# A Strand Edge, a Helix and an Acid: A Case Study in Nanobody Recognition

## The site and the starting interface

The target, a putative quinol monooxygenase from Alphaproteobacteria, poses a mixed chemical problem. One part of the site is a β-strand running from Gly84 to Val90, which offers backbone hydrogen bonds, the nonpolar side chains of Val86, Val88 and Val90, and the acidic Glu85. Beside it lie helical residues of different character: greasy Met63 and Phe76, polar Thr64 and Asn67, and acidic Asp68. A binder must satisfy all of these at once.

Target sequence: MVSLMAIIRCKPGSVETVLGALLAVGDYVKAHEAGTLDYVVIRSTDDPSILITQERFADAAAMTAHNDGDGSKAFFSATIGLLGEVTVHVGDVVNAVSAKR

The binder is a nanobody, numbered here sequentially along the chain shown.

Starting nanobody: QVQLVESGGGLVQAGDSLRLSCAASGRTVSSITMAWFRQAPGKEREFVAAISGIGGTTYYADSVRGRFTISKDNAKNTVNLRMNSLKSEDTAIYYCAATDKFSIKKVRRPDFYDYWGQGTQVTVSS

The two are predicted to dock like this:
Amino acid sequence: MVSLMAIIRCKPGSVETVLGALLAVGDYVKAHEAGTLDYVVIRSTDDPSILITQERFADAAAMTAHNDGDGSKAFFSATIGLLGEVTVHVGDVVNAVSAKR
Amino acid sequence: QVQLVESGGGLVQAGDSLRLSCAASGRTVSSITMAWFRQAPGKEREFVAAISGIGGTTYYADSVRGRFTISKDNAKNTVNLRMNSLKSEDTAIYYCAATDKFSIKKVRRPDFYDYWGQGTQVTVSS
Repeated sequence: MVSLMAIIRCKPGSVETVLGALLAVGDYVKAHEAGTLDYVVIRSTDDPSILITQERFADAAAMTAHNDGDGSKAFFSATIGLLGEVTVHVGDVVNAVSAKR
Repeated sequence: QVQLVESGGGLVQAGDSLRLSCAASGRTVSSITMAWFRQAPGKEREFVAAISGIGGTTYYADSVRGRFTISKDNAKNTVNLRMNSLKSEDTAIYYCAATDKFSIKKVRRPDFYDYWGQGTQVTVSS
């Protein structure tokens, strides 16, 4: 399994529009991307201009399909001029622990 | 650890075409920003073209727009620069560069890029 984290700095006044565009990617993932296992959108509490995604893919091919896919393309089209710097980190899942309920 | 290896340089005549490739390891080209820069003797390193791995947005220097095409090959994990209608002014060492960052504002700046190849020579004779 491959994990991707994106840290997205939004330009002043654009965070809600960018957030809406990220949620639309989530809708696309749900409808079209069986290989995207998790897609979590996070609003930073420390800096309201920062949005974060935490994403998990079945494998590298699934990540590439997401990154080259229509959901990702639509995101960057909808957010032209609204983003500052975006930093992306990719890694393999070494360990995952969840509390049982 | 990202490693970049350029290939495809050589000596050509003005008007010819040439294709450069940059093989990446340690990252997938679909998750990074990659660019080509060039440096002629006695000149500063200048931006040629870039491609964003996510979304596939391309950027070109004005001097090469319409003649050069940057593209990626996910299967080979390479970024390619097809250079058409080559001129003597295109003679330079061409460097591949990469970063984990995405920025419209900074994509043309050499200090935006964290990883660099060793370069490949392109010589265009008249």

In the starting model, the first loop of the binder placed Thr28 against the target's Met63 and Ser30 against Thr64, with Ser30 also hydrogen-bonding to Thr64 and, through its backbone, to Asn67. In the second loop, Ile54 rested on the target's Asn67, Phe76 and Val88, and Gly55 paired backbone to backbone with Asn67. The framework supplied Lys72, in a salt bridge with the target's Asp68, and Asn74, which met Thr64 and Asp68. In the third loop, Asp100 and Phe102 made backbone pairings with the target's Val88 and Val86, and Lys101 lay on Glu85.

Structures and outcomes alike were computed: a model's score for the predicted interface, not a laboratory measurement, settled every comparison below.

## The third loop on the strand

The first step combined I54N + F102I + S103L. Ile54 covered the target's Asn67, Phe76 and Val88; Phe102 paired with Val86 through its backbone and covered Val86 and Val88; Ser103 only grazed Gly84. Seemingly, the variant's predicted affinity for the target was much lower than that of the starting design, which therefore stayed in place. The model found no reliable placement for the three new residues. One plausible factor is polar Asn replacing a greasy side chain beside Phe76 and Val88, though the three mutations cannot be separated.

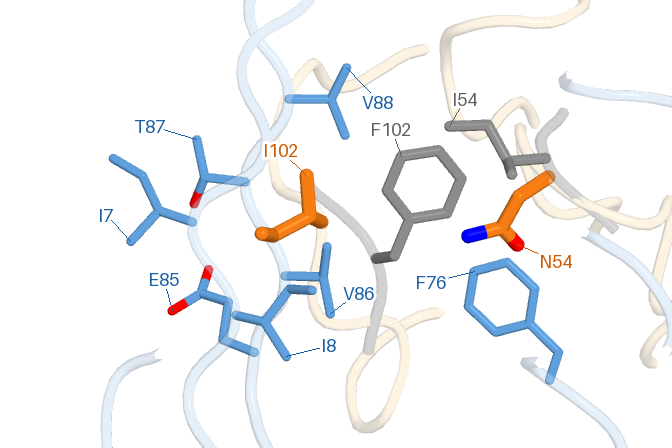
I54N and F102I laid onto the earlier design's pose, with the old side chains gray, the new ones orange and the target's Phe76, Val86 and Val88 among the residues in blue. Throughout, dashed lines are the polar contacts of just the one model drawn; the text goes by what most predictions agree on, which may be fewer bonds.

The next step paired G53D + F102W. Gly53 had made only slight contact with the target's Asn67 and Asp68, while Phe102 held the strand as before. What the pair did, basically, was reduce predicted binding sharply, and the starting design was kept. Again no dependable pose emerged. Asp53 would have brought a negative charge towards the target's own Asp68, a possible source of repulsion, but the step did not show which mutation was responsible.

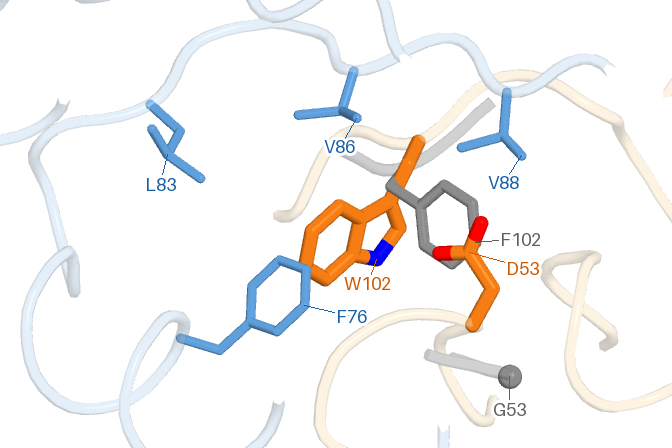
F102W and G53D laid onto the earlier design's pose, near the target's Phe76, Leu83, Val86 and Val88.

F102W then returned with a different partner, D100S. Asp100 touched the target through its backbone pairing with Val88, and Phe102 through its pairing with Val86 and its packing on Val86 and Val88. With D100S + F102W adopted, the target was predicted to be held far more tightly, and this variant became the best design so far. Both backbone pairings survived, Arg27 now lay against the target's Val90, and Ser103 against Glu85. Removing a negative charge from the neighborhood of Glu85 may have helped, but the gain belongs to the pair.

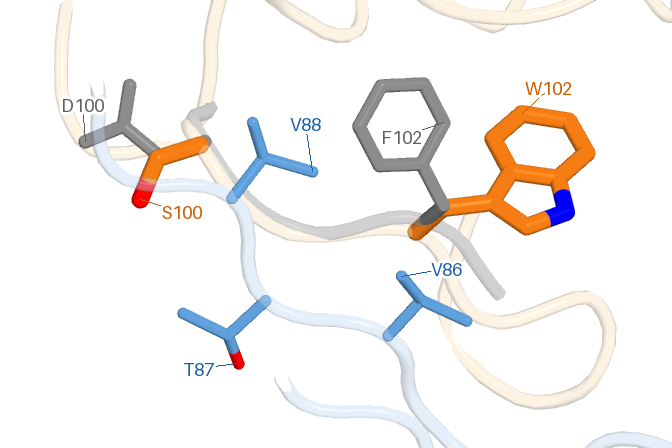
F102W and D100S at the target's Val86, Thr87 and Val88.

The following step joined S31I + I54Y + W102A. Ser31 lightly touched the target's Met63, Asn67, Val88 and Val90; Ile54 covered Asn67, Phe76 and Val88; Trp102 paired with Val86 through its backbone. Per the model, binding moved steeply downward relative to the best design so far, which was retained. None of the three new residues could be placed with confidence. Ala102 gave up the whole aromatic bulk of Trp, which may have mattered, but the other two changes are equally open to suspicion.

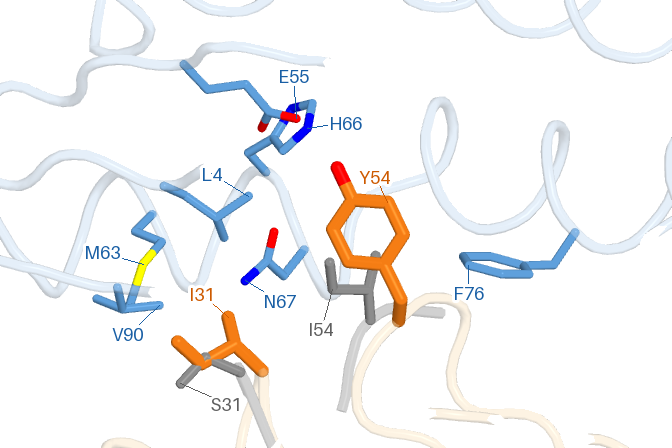
I54Y and S31I laid onto the earlier design's pose, near the target's Leu4, Met63, Asn67, Phe76 and Val90.

## The first loop and Val88

Attention moved to the first loop with T28L + S30T. Thr28 rested on the target's Met63, and Ser30 combined packing and a hydrogen bond at Thr64 with a backbone hydrogen bond to Asn67. Given these two mutations, the variant was expected to fall short of the best design so far in binding the target, and it was not carried forward. Yet Leu28 and Thr30 kept all of those contacts, and Trp102 even gained packing on Leu83 and Val86. The contacts do not explain the predicted loss.

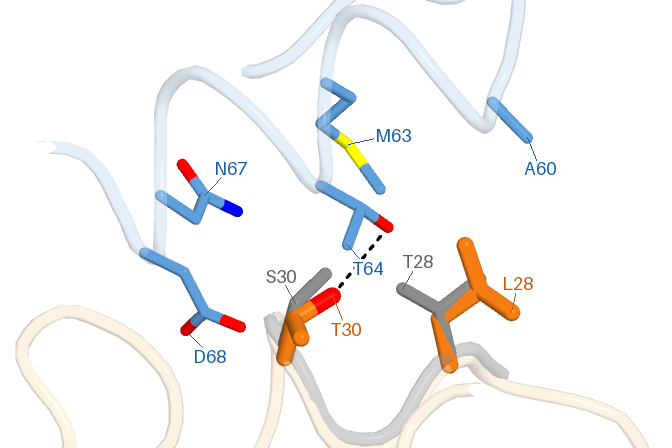
S30T and T28L beside the target's Ala60, Met63, Thr64, Asn67 and Asp68.

A single mutation came next, S100N. Ser100 met the target only through its backbone pairing with Val88. Seemingly, the variant's affinity was higher than that of its predecessor, by the model's estimate, and it became the best design so far. Asn100 preserved the backbone pairing and added a hydrogen bond from its side chain to the backbone of Val88. Because nothing else was changed, the predicted gain can be assigned to this residue, and the extra hydrogen bond is its likely source.

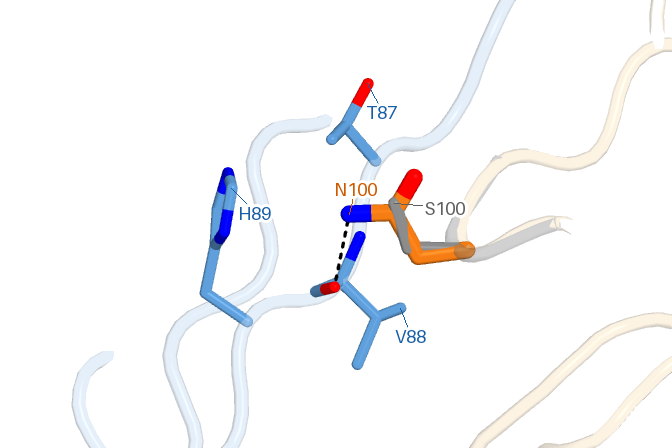
S100N at the target's Thr87, Val88 and His89.

S30W + N100D altered both regions together. Ser30 held the target's Thr64 and Asn67 as described, and Asn100 held Val88 through both backbone and side chain. What this pair did, basically, was cut predicted binding heavily, so the best design so far stood. No trustworthy position was found for either new residue. Trp is far larger than Ser and may not have fitted against the helix, although the charge brought in by Asp100 is an alternative that this step cannot exclude.

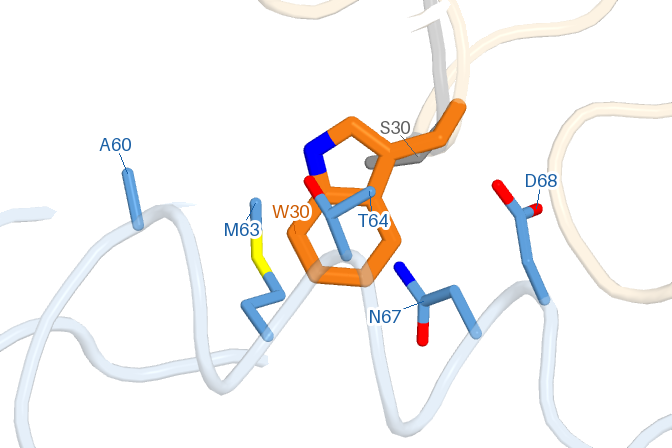
S30W laid onto the earlier design's pose, near the target's Ala60, Met63, Thr64, Asn67 and Asp68.

R27S + F112I followed. The side chain of Arg27 hydrogen-bonded to the backbone of the target's Val88 and lay against Val90, while Phe112 just reached Glu85. Should these mutations have been adopted, the target would have been held more weakly, the model predicted; they were declined. Neither Ser27 nor Ile112 kept a steady contact with the target, though Trp102 gained packing on Leu83 and Val86. The short Ser side chain probably could not replace the reach of Arg, but the part played by F112I remains unknown.

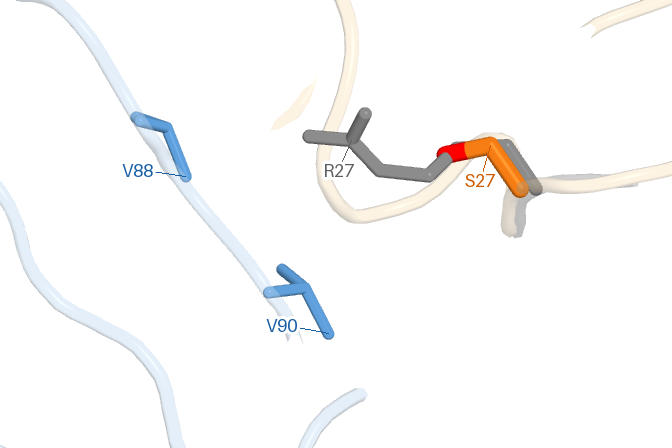
R27S beside the target's Val88 and Val90.

## Around Phe76

The next step, V29L + W102P + R109Y, changed one residue that touched the target and two that did not. Trp102 paired with Val86 through its backbone; Val29 and Arg109 had no steady contact. Per the model, binding fell far below that of the best design so far, which was kept. The nanobody adopted a different pose, in which Pro102 sat on the target's Phe76 and Tyr109 brushed Val90. Pro, whose ring ties up its own backbone, is poorly suited to strand pairing, a likely contributor to the loss of the Val86 hydrogen bond.

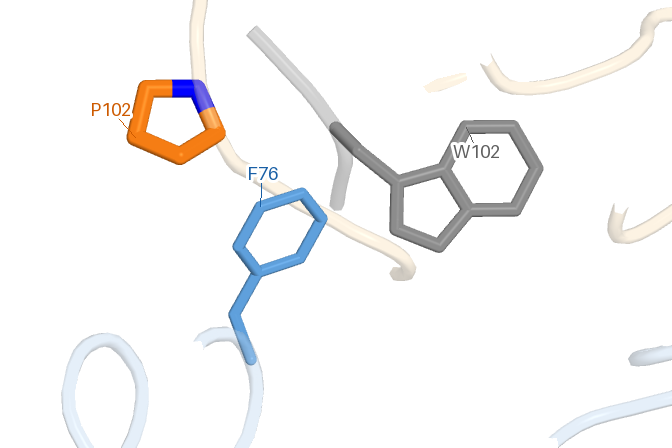
W102P at the target's Phe76, with the old binder laid onto the new pose.

S31T + T57I then tested two small side chains. Ser31 lightly touched the target's Met63, Asn67, Val88 and Val90, and Thr57 barely reached Phe76. Given these mutations, the variant was expected to roughly equal the best design so far in binding the target, and it was not taken up. Thr31 packed against Met63 and Val90, and Ile57 against Phe76, but Thr28 lost its packing on Met63. The gains and the loss may simply have offset one another.

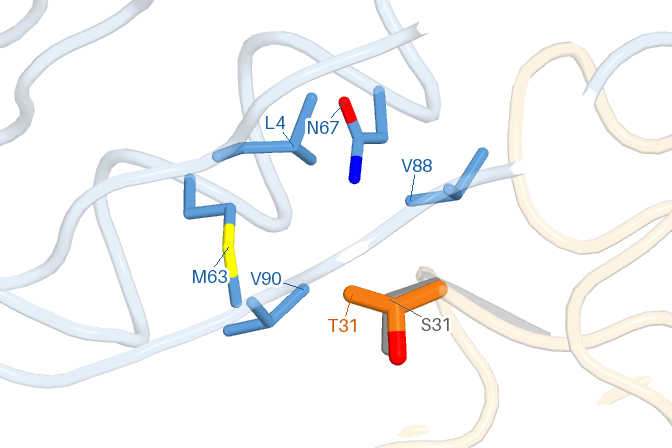
S31T near the target's Leu4, Met63, Asn67, Val88 and Val90.

Position 57 was changed again in M34I + T57V + I104L. Thr57 still made only faint contact with the target's Phe76, and neither Met34 nor Ile104 touched the target steadily. Seemingly, the variant's predicted affinity was higher than that of the best design so far, and it took over that role. Val57 now packed on Phe76, while Ile34 and Leu104 stayed away from the target. Nonpolar Val suits an aromatic neighbor better than polar Thr, but the two residues off the interface may also have contributed.

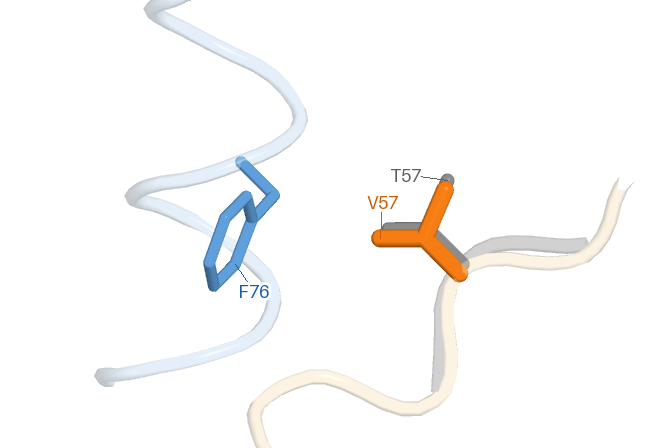
T57V at the target's Phe76.

## Thr64, Glu85 and the strand backbone

S30R was made alone. Ser30 still packed on and hydrogen-bonded to the target's Thr64, with its backbone hydrogen-bonded to Asn67. What S30R did, basically, was reduce predicted binding by a large margin, and the best design so far was unchanged. Arg30 was nevertheless modelled with every one of those contacts intact. The predicted loss can be assigned to this mutation, but the contacts do not reveal its cause.

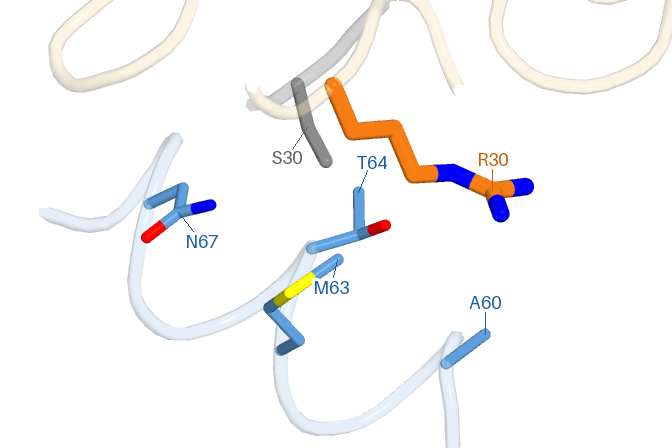
S30R beside the target's Ala60, Met63, Thr64 and Asn67.

In N100D + S103T, the first residue held the target's Val88 through backbone and side chain, and the second, Ser103, lay against Glu85. With both adopted, the target was predicted to be held far more weakly, so the design before it was retained. Asp100 kept the backbone pairing but lost the side-chain hydrogen bond. Thr103 stayed on Glu85 and gained a hydrogen bond to the backbone of Gly84, yet the salt bridge between the binder's Lys106 and Glu85 disappeared. The negative charge of Asp near acidic Glu85 is a reasonable suspect.

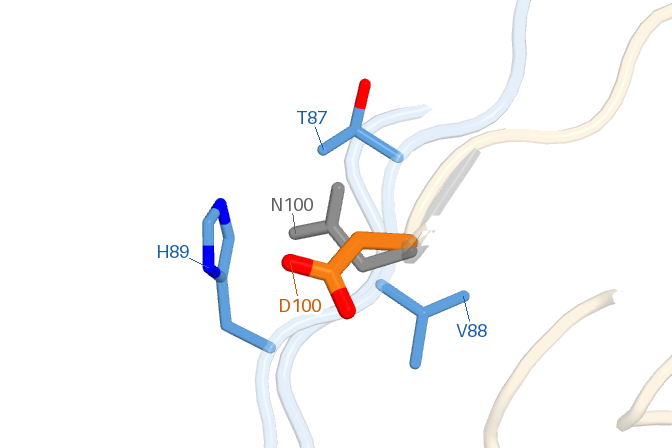
N100D at the target's Thr87, Val88 and His89.

N100D + W102P changed both strand-pairing positions. Asn100 bonded to the target's Val88 as before, and Trp102 paired with Val86 through its backbone. Per the model, binding moved far downward relative to the best design so far, which remained the reference. The model gave no reliable placement for either new residue. An added charge and a ring-constrained backbone are both plausible handicaps at this strand, and the step does not apportion them.

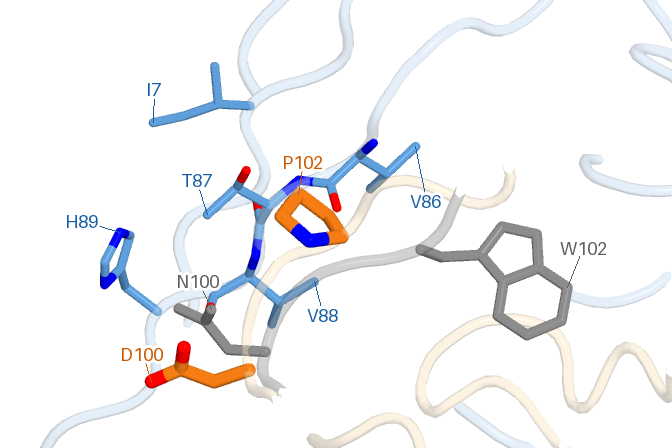
W102P and N100D laid onto the earlier design's pose, near the target's Val86, Thr87, Val88 and His89.

## The second loop

With G53Y + F112Y, two aromatic side chains were introduced. Gly53 had grazed the target's Asn67 and Asp68, and Phe112 had grazed Glu85. Given these mutations, the variant was expected to fall short of the best design so far in binding the target, and it was passed over. Tyr53 packed on Val86 and Val88, and Tyr112 packed on and hydrogen-bonded to Glu85; Ser31 also gained packing on Met63. In exchange, Ile54 lost its contacts with Asn67 and Val88. The bulky Tyr53 may have displaced its neighbor.

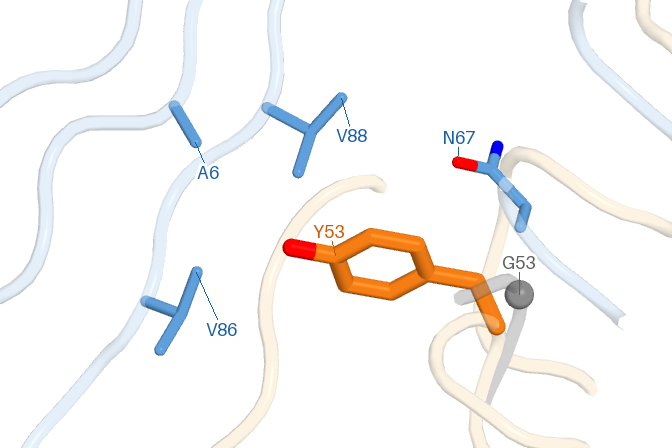
G53Y near the target's Ala6, Asn67, Val86 and Val88.

G55L + S103N + F112E reached across two loops. Gly55 paired backbone to backbone with the target's Asn67, Ser103 packed on Glu85, and Phe112 only skimmed Glu85. Seemingly, the variant's affinity was much lower than that of the best design so far, on the model's estimate, and the latter stayed in place. No confident arrangement was found for any of the three. Leu brings bulk where Gly had none, and may have hindered the close approach to Asn67, though this is one candidate among three mutations.

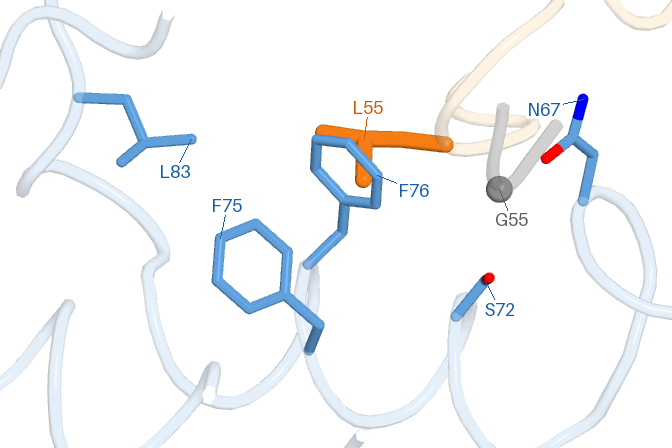
G55L laid onto the earlier design's pose, near the target's Asn67, Ser72, Phe75, Phe76 and Leu83.

G53F + F112L returned to the position next to Ile54. Gly53 still just brushed the target's Asn67 and Asp68, and Phe112 still had only marginal contact with Glu85. What the pair did, basically, was reduce predicted binding, and it was not carried forward. Phe53 covered Val86 and Val88, Ile54 reached Val86, and Trp102 reached Ile80. But Ile54 left Asn67 and Val88, and Gly55 lost its backbone pairing with Asn67. As with Tyr53, a large ring probably disturbed the loop; Leu112 remained marginal.

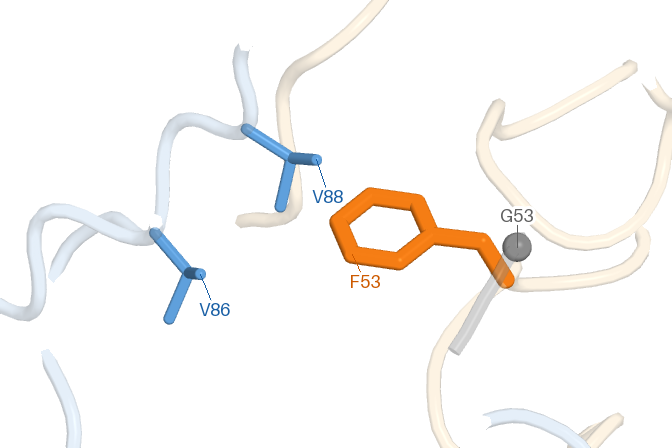
G53F at the target's Val86 and Val88.

## The Met63 and Val90 edge

S31R + K101R + F112I spread changes over the first and third loops. Ser31 lightly touched the target's Met63, Asn67, Val88 and Val90, Lys101 packed on Glu85 and Thr87, and Phe112 barely met Glu85. Should these mutations have been adopted, the target would have been held far more weakly, by prediction, and the best design so far was left as it was. The new residues had no dependable pose. Arg31 would have set a charge among largely nonpolar neighbors, a possible cause, while K101R at least preserved the positive charge.

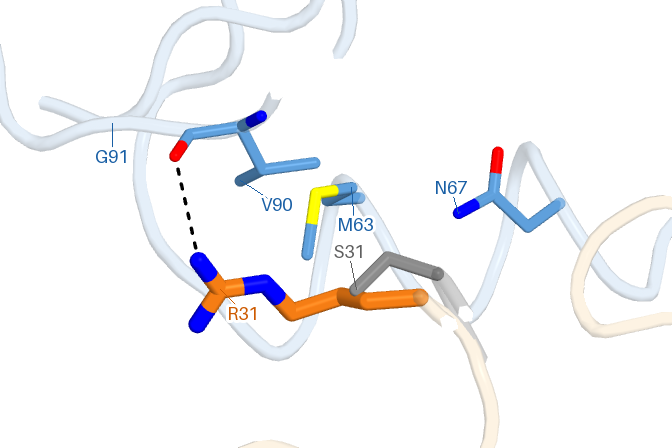
S31R near the target's Met63, Asn67, Val90 and Gly91.

The same position changed again in S31D + I54Y. Ser31 had its light contacts with the target's Met63, Asn67, Val88 and Val90, and Ile54 packed on Leu4, Asn67, Phe76 and Val88. Per the model, binding moved far downward from the best design so far, and the variant was not adopted. Asp31 packed on Met63 and Val90, while Tyr54 kept all of Ile54's contacts and added a hydrogen bond to Glu55. The contact list thus shows no loss; a charge buried against Met63 and Val90 is a possible reason.

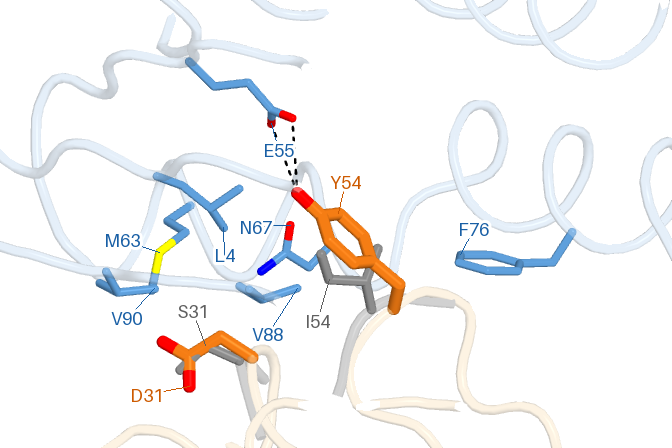
I54Y and S31D near the target's Leu4, Glu55, Met63, Phe76, Val88 and Val90.

## The overall best design

The overall best was the variant that introduced M34I + T57V + I104L on top of the earlier gains. Relative to the starting nanobody it carried M34I, T57V, D100N, F102W and I104L, and it was predicted to bind far better.

Final nanobody: QVQLVESGGGLVQAGDSLRLSCAASGRTVSSITIAWFRQAPGKEREFVAAISGIGGVTYYADSVRGRFTISKDNAKNTVNLRMNSLKSEDTAIYYCAATNKWSLKKVRRPDFYDYWGQGTQVTVSS

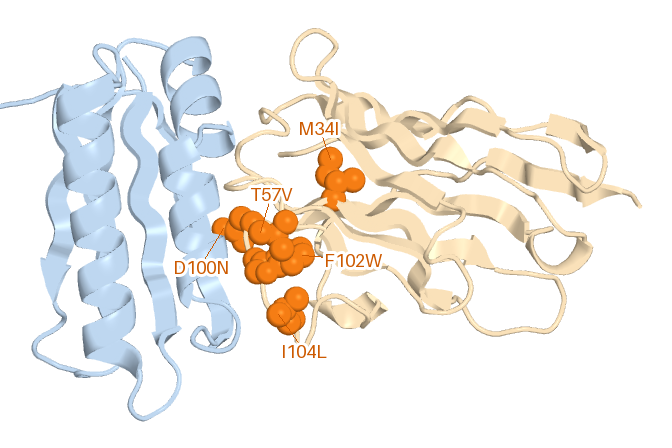
The whole final complex, with the target in pale blue, the binder in pale orange and the side chains that differ from the start as orange spheres.

## What this target wants from a binder

The predictions favor a third loop that pairs with the target's strand and carries no negative charge at position 100. Asn100 is the clearest lesson: changed alone from Ser, it added a side-chain hydrogen bond to the Val88 backbone and a predicted gain. Every later return to Asp100 accompanied a large predicted loss, though always with a partner mutation. At position 102, Trp is favored with a neutral residue at 100; Pro and Ala appeared only in combinations that fared far worse. Lys101 and Lys106 suit acidic Glu85 by charge.

In the second loop, the predictions favor a nonpolar Ile54 over Phe76 and Val88, with small Gly53 and Gly55 beside it. Large aromatics at 53 gained strand contacts but disturbed those of Ile54. A nonpolar residue at 57 can cover Phe76: Val came with a predicted gain, Ile with no clear change, and neither was tested alone.

In the first loop, Ser30 is best left small and uncharged, since Arg alone brought a large predicted loss. Arg27 appears useful for reaching Val88 and Val90, and charges at position 31 are best avoided, although those mutations were never isolated. Lys72 and Asn74 were not varied, but their contacts with Asp68 and Thr64 give good reason to keep them. Above all, the predictions caution against counting contacts: several variants kept or gained them and were still expected to bind less well.